The target is a nickel-type superoxide dismutase maturation protease from Actinomycetes, possibly a single domain of it: MAQPGAASLPPDSGPPESGTAAERSLGRSRWVHILVSGPSMVPTLRHGDHILVRRTRRIRAGDVVVGAFPARPELLVVKRAVRRAGSGWWLASDNEAVADDSRRYGPAEVYGRAVARCWPLRRVGILSRRDLAGTE

The starting design is a 72-residue minibinder: SEEDRRLVRALVRKIRKTRRDNADFFARNEFLSAEIRPEGNRLIRTMRFRDANGRLHTVRVVASPDDPPSLY

This is the structural model for those sequences.
């Protein structure tokens, strides 16, 4: 069964010594290379894409982000940040057919911003913030 | 940051250039793995491939925030 909107680290990345399991899987580096699993961010990201993530708390609405839902603290997810919600973020899948986002789990904690696709080579490109005007 | 933006743009430009300049290599060989590791203010991207004879190849791209822009 494919993990909806899930992300995984390449081998040898090494998690941090503290935090939730998902947060630990990012390690301590400012830059993290992540493998995308599942269809939740289609067409922006596809299963098998590799992405470069900048670990940061500086998130803005419309960013593609990496985080975790408290109900599933072991699962690192990639989603679009829609708005702040409490101390976290309301996240949405870009794929309209997949509702494994905040509609199901509520707000999420966010650990970083996905800034580029870097594999496969034909899909390499910058991941830009989406303008969410009219969604407020 | 601005430095982060320059670094990511440099990386993407160099990856795209490497693809363009080596299209036959990437068409012929099987992708095995990729990683990106920071080193100081640079990013080092390493890809590994297998050729038709089973031999392994490494392709490296190094990006710095101070890299000049490409002509494309």
């Amino acid at each position: 069964m494919a993990q909806p909107g899930a992300a995984s680290l390449p081998p040898d990345s090494g998690p941090p010594e503290s935090g939730t399991a998902a947060e630990r899987s990012l390690g301590r580096s400012r830059w993290v290379h992540i493998l995308v699993s599942g269809p939740s961010m289609v067409p922006t990201l596809r299963h098998g894409d590799h992405i470069l993530v900048r670990r940061t708390r500086r998130i803005r609405a419309g960013d593609v982000v990496v985080g975790a839902f408290p109900a599933r603290p072991e699962l690192l997810v990639v989603k679009r940040a829609v708005r702040r919600a409490g101390s976290g973020w309301w996240l949405a899948s870009d794929n309209e057919a997949v509702a494994d986002d905040s509609r199901r789990y509520g707000p999420a904690e966010v650990y970083g911003r996905a800034v580029a696709r870097c594999w496969p080579l034909r899909r390499v490109g910058i991941l830009s913030r989406r303008d969410l005007a009219g969604t407020e | 940051s601005e430095e982060d933006r320059r670094l990511v743009r440099a990386l993407v430009r160099k990856i795209r250039k490497t693809r363009r300049d080596n299209a036959d290599f990437f068409a012929r060989n099987e992708f095995l793995s990729a990683e990106i590791r920071p080193e100081g203010n640079r990013l080092i991207r390493t890809m590994r491939f297998r050729d038709a004879n089973g031999r392994l190849h490494t392709v490296r791209v190094v990006a710095s925030p101070d890299d000049p822009p490409s002509l494309y």

The site centres on target strands bearing Trp31, His33, His50, Leu52, Arg54, Val115, Cys118 and Trp119, and extends to target Leu121 and the loop from Val124 to Ile126. The binder meets it with a helix and two strands. All structures and outcomes here come from computation, not measurement.

Each mutant is made from the best design so far, called the parent. Residues belong to the binder unless marked as the target's.

How is binding expected to change with Ala34 to Leu and Glu35 to Asp?

Prediction: It likely improves. On the first strand, Ala34 makes a backbone hydrogen bond to target His33, whereas Leu34 lies against target His33, His50 and Cys118. Position 35 only grazes target His33 either way. The larger hydrophobic side chain may explain the gain, although neighbouring residues lose some contacts and neither substitution is tested alone. This mutant becomes the parent.

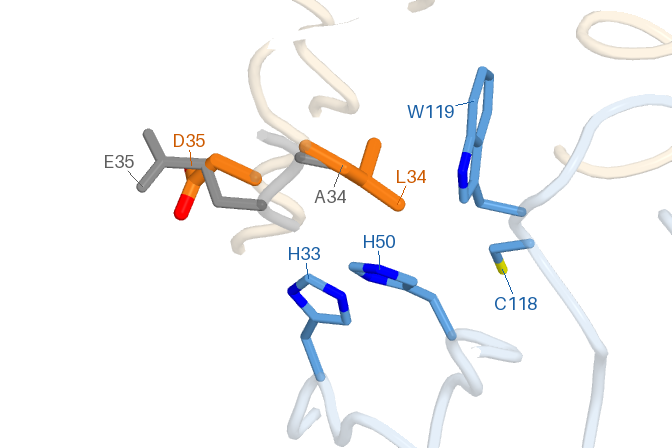
Ala34 to Leu and Glu35 to Asp near target His33, His50 and Cys118, with old side chains gray, new ones orange and target residues blue. Only one of the repeated predictions is pictured each time, with dashes for its possible hydrogen bonds; the text follows the consensus of the predictions, so the two can differ.

Does Val8 to Ala raise, lower or preserve binding?

Prediction: It lowers it sharply. Val8 reaches from the helix to target Trp31 and Val115, and alanine keeps only the latter. Trimming it probably leaves a hydrophobic gap, which a new contact between Arg9 and target Ile126 does not offset.

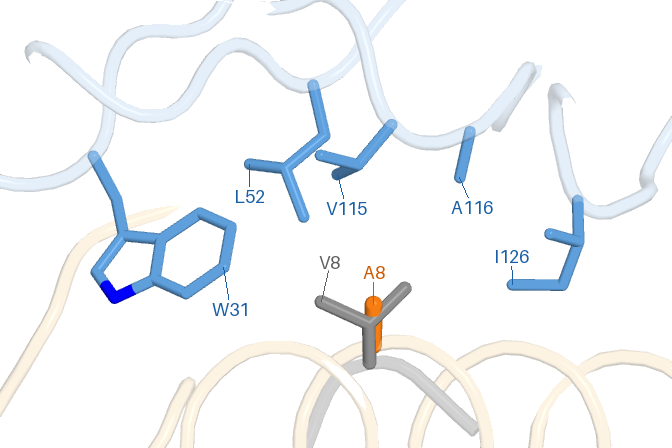
Val8 to Ala beside target Trp31, Val115 and Ile126.

Does pairing Asp4 to Ser with Ile36 to Phe help, hurt or make no difference?

Prediction: It hurts badly, and no reliable complex emerges. In the parent, Asp4 on the helix forms a salt bridge with target Arg54, while Ile36 on the first strand touches target His33 and Cys118. Serine removes the charge and phenylalanine may crowd the strand, but their effects cannot be separated.

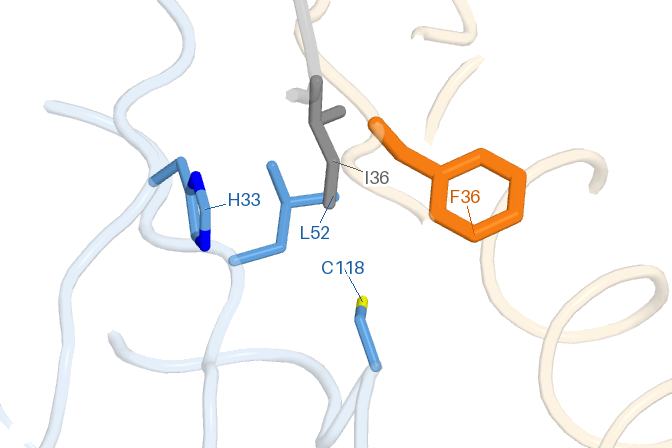
Ile36 to Phe, overlaid on the parent's pose, with target His33, Leu52 and Cys118.

What happens to affinity with Leu11 to Phe and Ile36 to Val?

Prediction: It holds about steady. Leu11 on the helix hardly reaches target Leu52, but phenylalanine meets both target Leu52 and Cys118. The shorter Val36 keeps target His33 and lets go of target Cys118. Added and subtracted bulk may cancel, and the parent is retained.

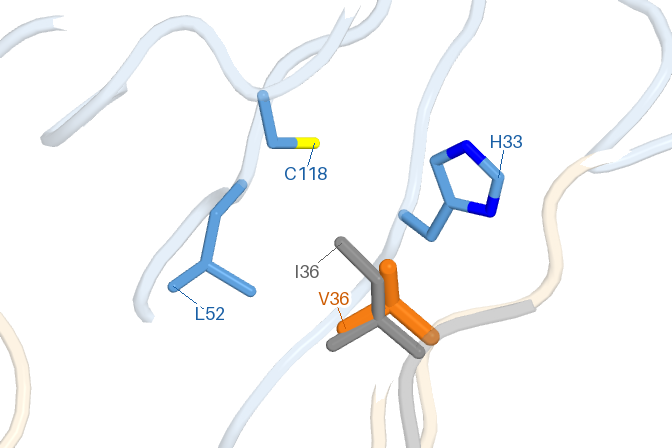
Ile36 to Val beside target His33, Leu52 and Cys118.

Is Arg9 to Glu enhancing, neutral or detrimental?

Prediction: Neutral. Either side chain only brushes target Ile126, so this helix position seems too peripheral for a charge reversal to matter. The parent keeps Arg9.

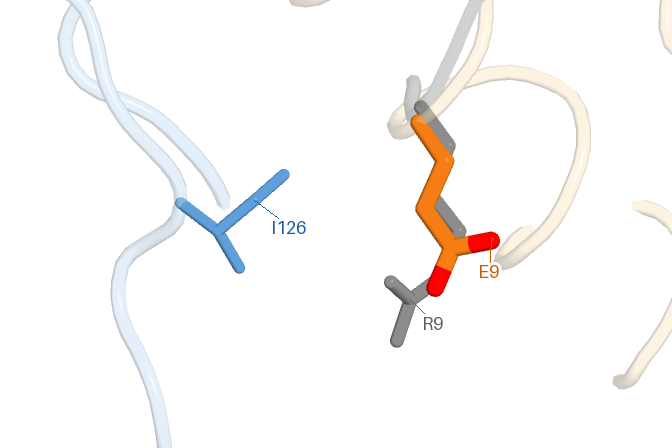
Arg9 to Glu near target Ile126.

How should a mutant with Arg19 to Tyr and Met47 to Ile compare with the parent?

Prediction: Binding is likely much weaker, with no dependable placement on the target. In the parent, Arg19 on the helix contacts target Leu121 and Arg122, and Met47 on the second strand contacts target Trp119 and Leu121. A rigid ring or a branched side chain may fit poorly where a flexible one sits, and either could be responsible.

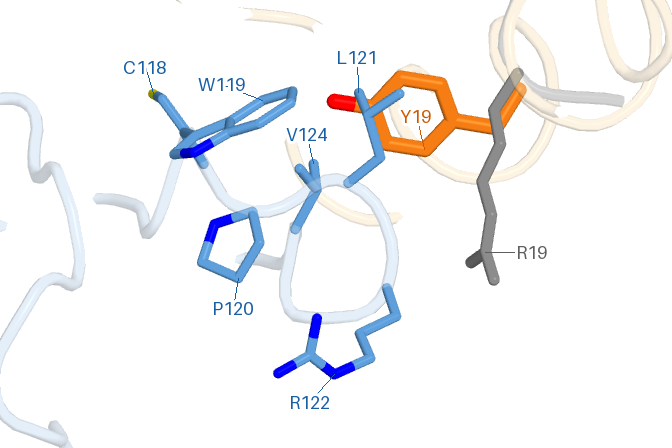
Arg19 to Tyr, overlaid on the parent's pose, with target Trp119, Leu121 and Arg122.

Is binding raised, lowered or preserved by Val8 to Trp?

Prediction: It is greatly lowered, and the bound arrangement becomes uncertain. The space valine fills beside target Trp31 and Val115 is probably too small for an indole ring. Taken with the alanine mutant, this suggests a narrow size preference.

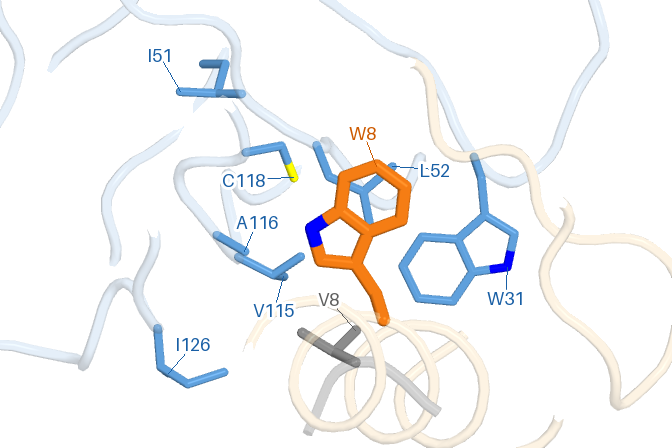
Val8 to Trp, overlaid on the parent's pose, with target Trp31, Leu52 and Val115.

Does Phe31 to Met help, hurt or leave binding alone?

Prediction: It hurts. This first-strand position still touches target Trp119, but Leu34 shifts from target His50 to Trp119, and Met47 loses target Leu121. A flat aromatic ring may support this cluster better than a flexible chain does.

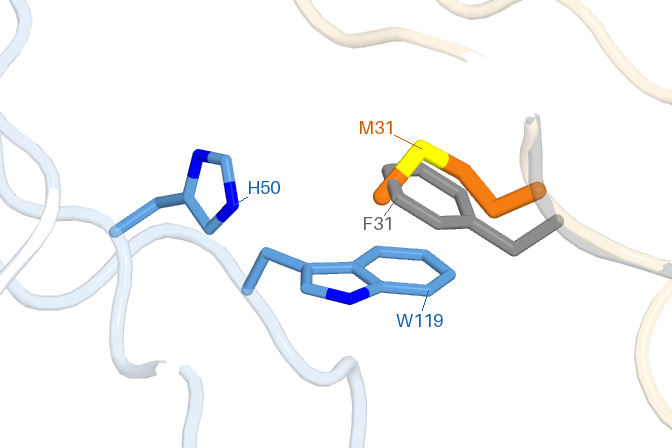
Phe31 to Met beside target His50 and Trp119.

How does affinity respond to Phe31 to Leu with Leu43 to Ile?

Prediction: It falls steeply, leaving no trustworthy model of the complex. The parent sets Phe31 against target Trp119 and, from the second strand, Leu43 against target Trp31. Both replacements are hydrophobic, so shape probably matters at one position or both.

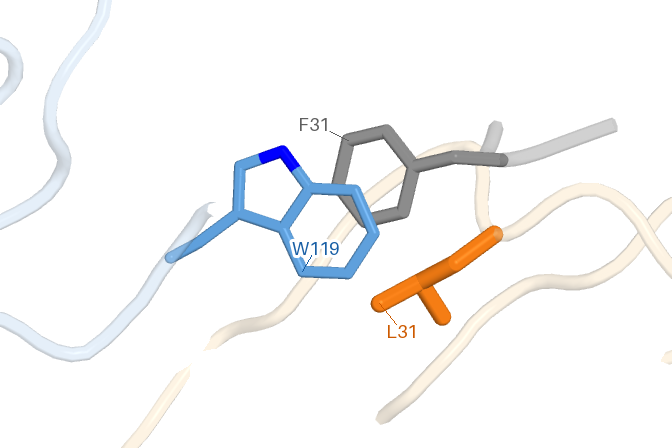
Phe31 to Leu, overlaid on the parent's pose, with target Trp119.

Are Val12 to Gln and Leu34 to Tyr together enhancing, neutral or detrimental?

Prediction: Strongly detrimental, and the binder cannot be placed with confidence. In the parent, Val12 on the helix rests on target Gly125 and Ile126, where a polar amide may be unwelcome. Tyrosine may also overfill the space leucine occupies by target His33, His50 and Cys118.

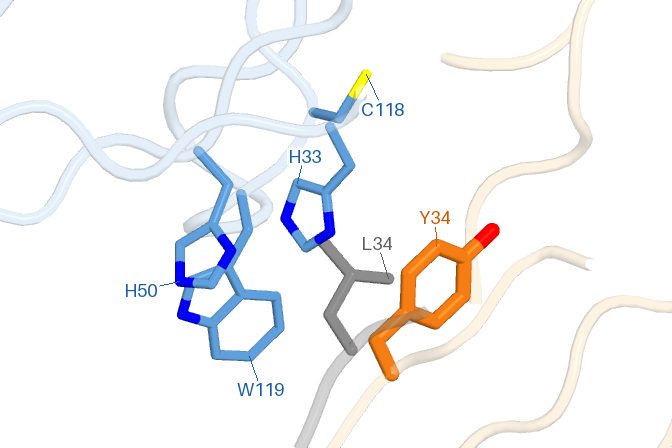
Leu34 to Tyr, overlaid on the parent's pose, with target His33, His50 and Cys118.

What outcome is expected from Val8 to Phe with Phe31 to Tyr?

Prediction: Binding is likely far poorer, with no convincing bound structure. A ring in place of Val8 could crowd target Trp31 and Val115, as suspected for tryptophan. The hydroxyl added at position 31, which faces target Trp119 in the parent, may also contribute.

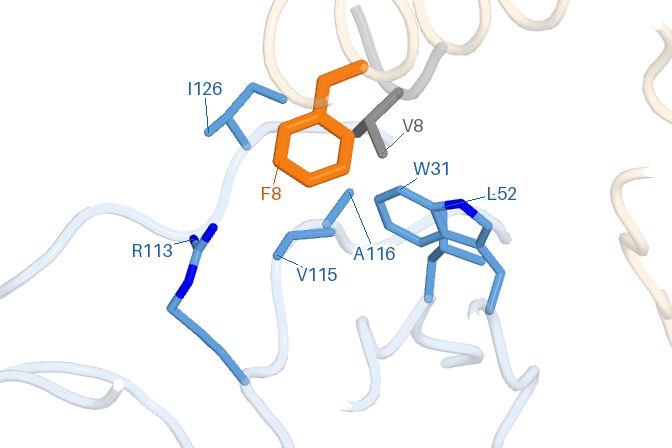
Val8 to Phe among target Trp31, Leu52 and Val115.

Do Asp4 to Arg and Phe49 to Lys raise, lower or preserve binding?

Prediction: They lower it severely, and the mutant's contacts cannot be reliably assigned. Arginine replaces the acidic partner of target Arg54 with a like charge, while lysine replaces a second-strand ring that lies on target Trp119. Repulsion and lost hydrophobic packing are both plausible causes.

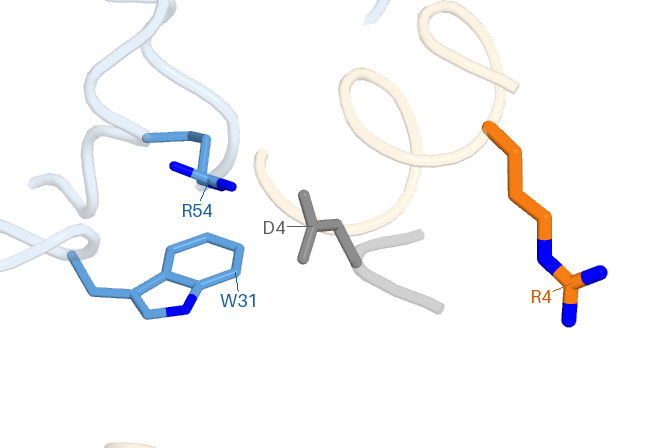
Asp4 to Arg, overlaid on the parent's pose, with target Trp31 and Arg54.

Is Arg19 to Gly helpful, harmful or neutral?

Prediction: It helps. Arginine lies along target Leu121 and Arg122, whereas glycine scarcely reaches the former. Phe26 and Met47 also leave target Leu121, but Phe26 and Leu34 gain target Trp119, and Ile15 gains target Cys118. Removing the long side chain may let the binder settle onto this hydrophobic patch. This mutant is the new parent.

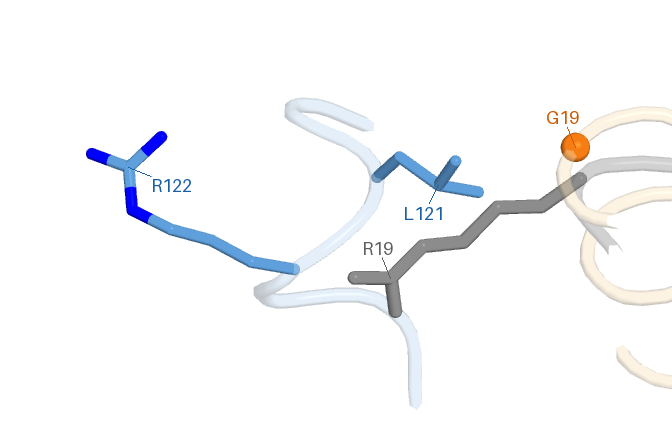
Arg19 to Gly near target Leu121 and Arg122.

How does affinity change with Asp35 to Glu and Arg45 to Met?

Prediction: It rises. Position 35 returns to its starting residue and has no consistent target contact. On the second strand, Arg45 donates a hydrogen bond to the backbone of target Cys118, which methionine only skims, while Ile15 gains target Trp119. These contacts do not clearly explain the gain, though removing a charge beside hydrophobic residues might contribute. Both substitutions are carried forward.

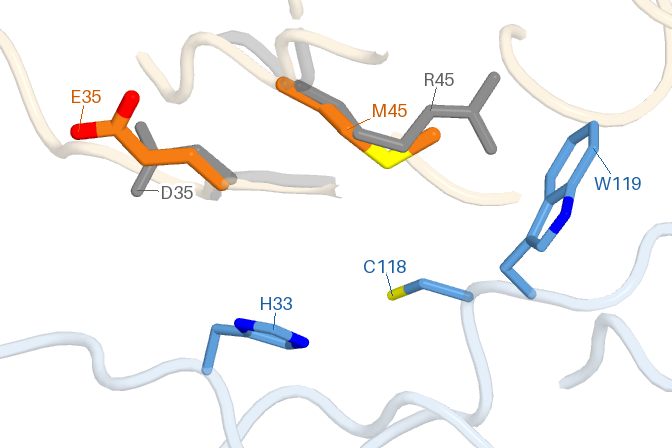
Asp35 to Glu and Arg45 to Met with target His33, Cys118 and Trp119.

Is the combination of Leu34 to Pro and Met45 to Leu enhancing, neutral or detrimental?

Prediction: Detrimental. In this parent, Leu34 both packs against target His33 and makes a backbone hydrogen bond to it. Proline loses these interactions while keeping target His50 and Trp119, and Ile15 and Phe26 lose target Trp119. Position 45 stays marginal. Proline, which lacks a backbone NH and suits strands poorly, is the likelier cause, but it is not tested alone.

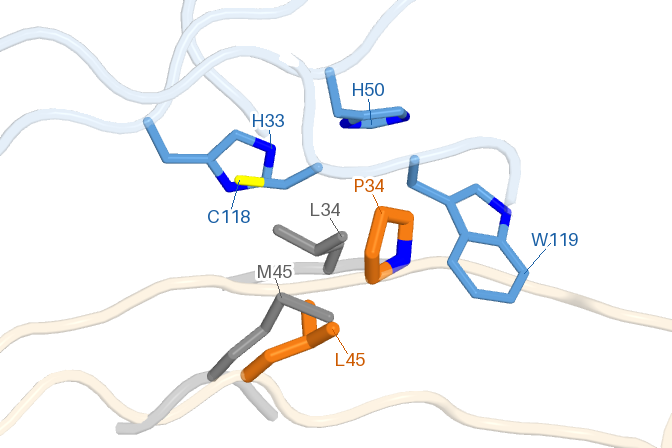
Leu34 to Pro and Met45 to Leu with target His33, His50, Cys118 and Trp119.

How is Asp4 to Met expected to compare with the parent?

Prediction: Binding is likely comparable. Methionine gives up the salt bridge but lies against target Trp31 and Arg54, so nonpolar contact may stand in for the charge pair. The parent keeps Asp4.

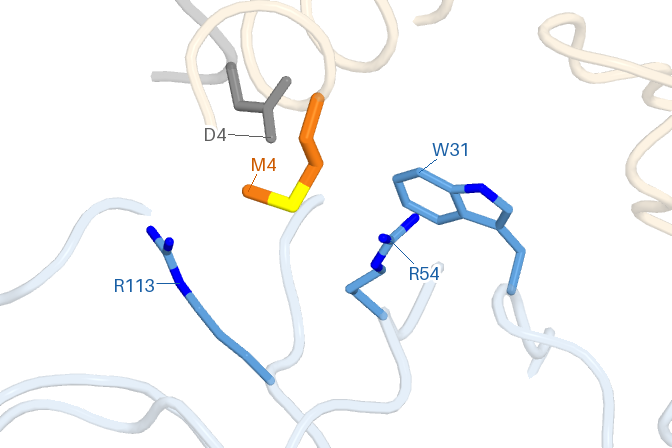
Asp4 to Met beside target Trp31 and Arg54.

Does Pro38 to Gly raise, lower or preserve binding?

Prediction: It roughly preserves it. Proline on the first strand rests against target Trp31, and glycine makes only glancing contact. That packing apparently adds little, and the parent is unchanged.

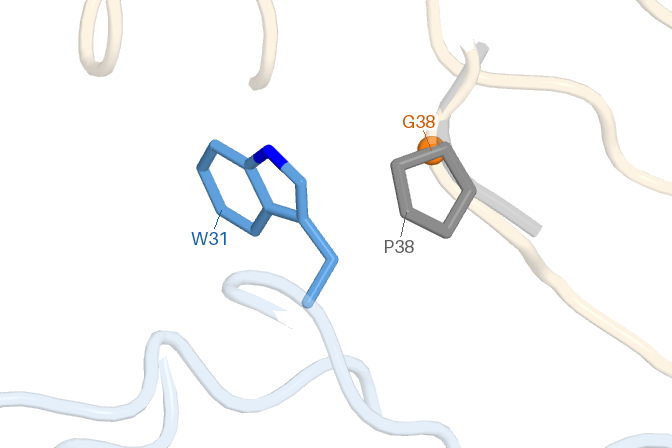
Pro38 to Gly near target Trp31, with the parent overlaid on the mutant's pose.

Do Leu43 to Glu and Phe49 to Met help, hurt or make no difference?

Prediction: They hurt greatly. Position 43 trades packing against target Trp31 for a salt bridge with target Arg30, while position 49 still touches target Trp119. Despite some new contacts elsewhere, Leu34 loses its hydrogen bond to target His33 and its contact with target His50, and Ile15 loses target Trp119. The salt bridge seems a poor exchange for this disruption, though neither substitution can be singled out.

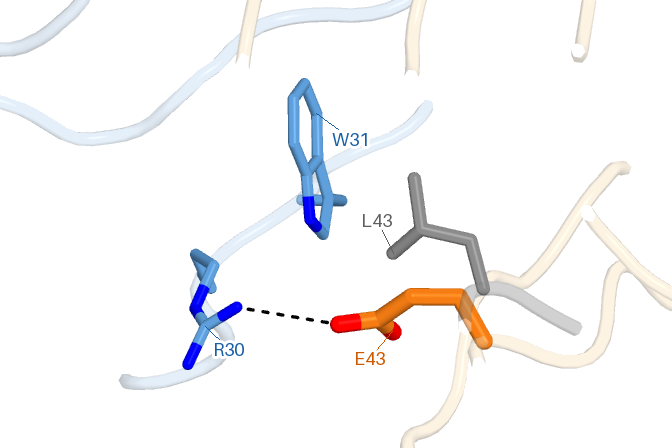
Leu43 to Glu near target Arg30 and Trp31, with the parent overlaid on the mutant's pose.

The best design carries Arg19 to Gly, Ala34 to Leu and Arg45 to Met. Its interface is confidently modelled, and it is predicted to bind far better than the start: SEEDRRLVRALVRKIRKTGRDNADFFARNEFLSLEIRPEGNRLIMTMRFRDANGRLHTVRVVASPDDPPSLY

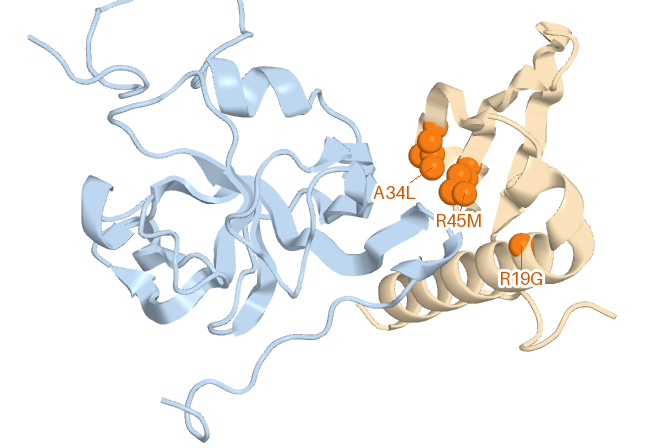
The final complex, with the target pale blue, the binder pale orange and side chains that differ from the start as orange spheres.

The predictions favor closely fitted hydrophobic side chains around target Trp31 and Trp119. Leu7, Val8 and Leu43 cover target Trp31, and position 8 prefers valine to both the smaller and the larger residues tried. Ile15, Phe26, Phe31, Met47 and Phe49 surround target Trp119, with phenylalanine preferred at position 31. Between these patches, the favored design has Leu34 hydrogen-bonded through its backbone to target His33, and Ile36 against target His33, Leu52 and Cys118. Val12 and Arg16 hold the target's loop.

Glycine is favored at position 19, as is methionine at 45, though only in a paired substitution. Position 4 accepts aspartate or methionine, and positions 9 and 38 tolerate the changes tried. The predictions argue against resizing Val8 or removing the Phe31 ring and, less certainly because these changes come in pairs, against proline or tyrosine at 34 and polar or charged side chains at 12, 43 and 49.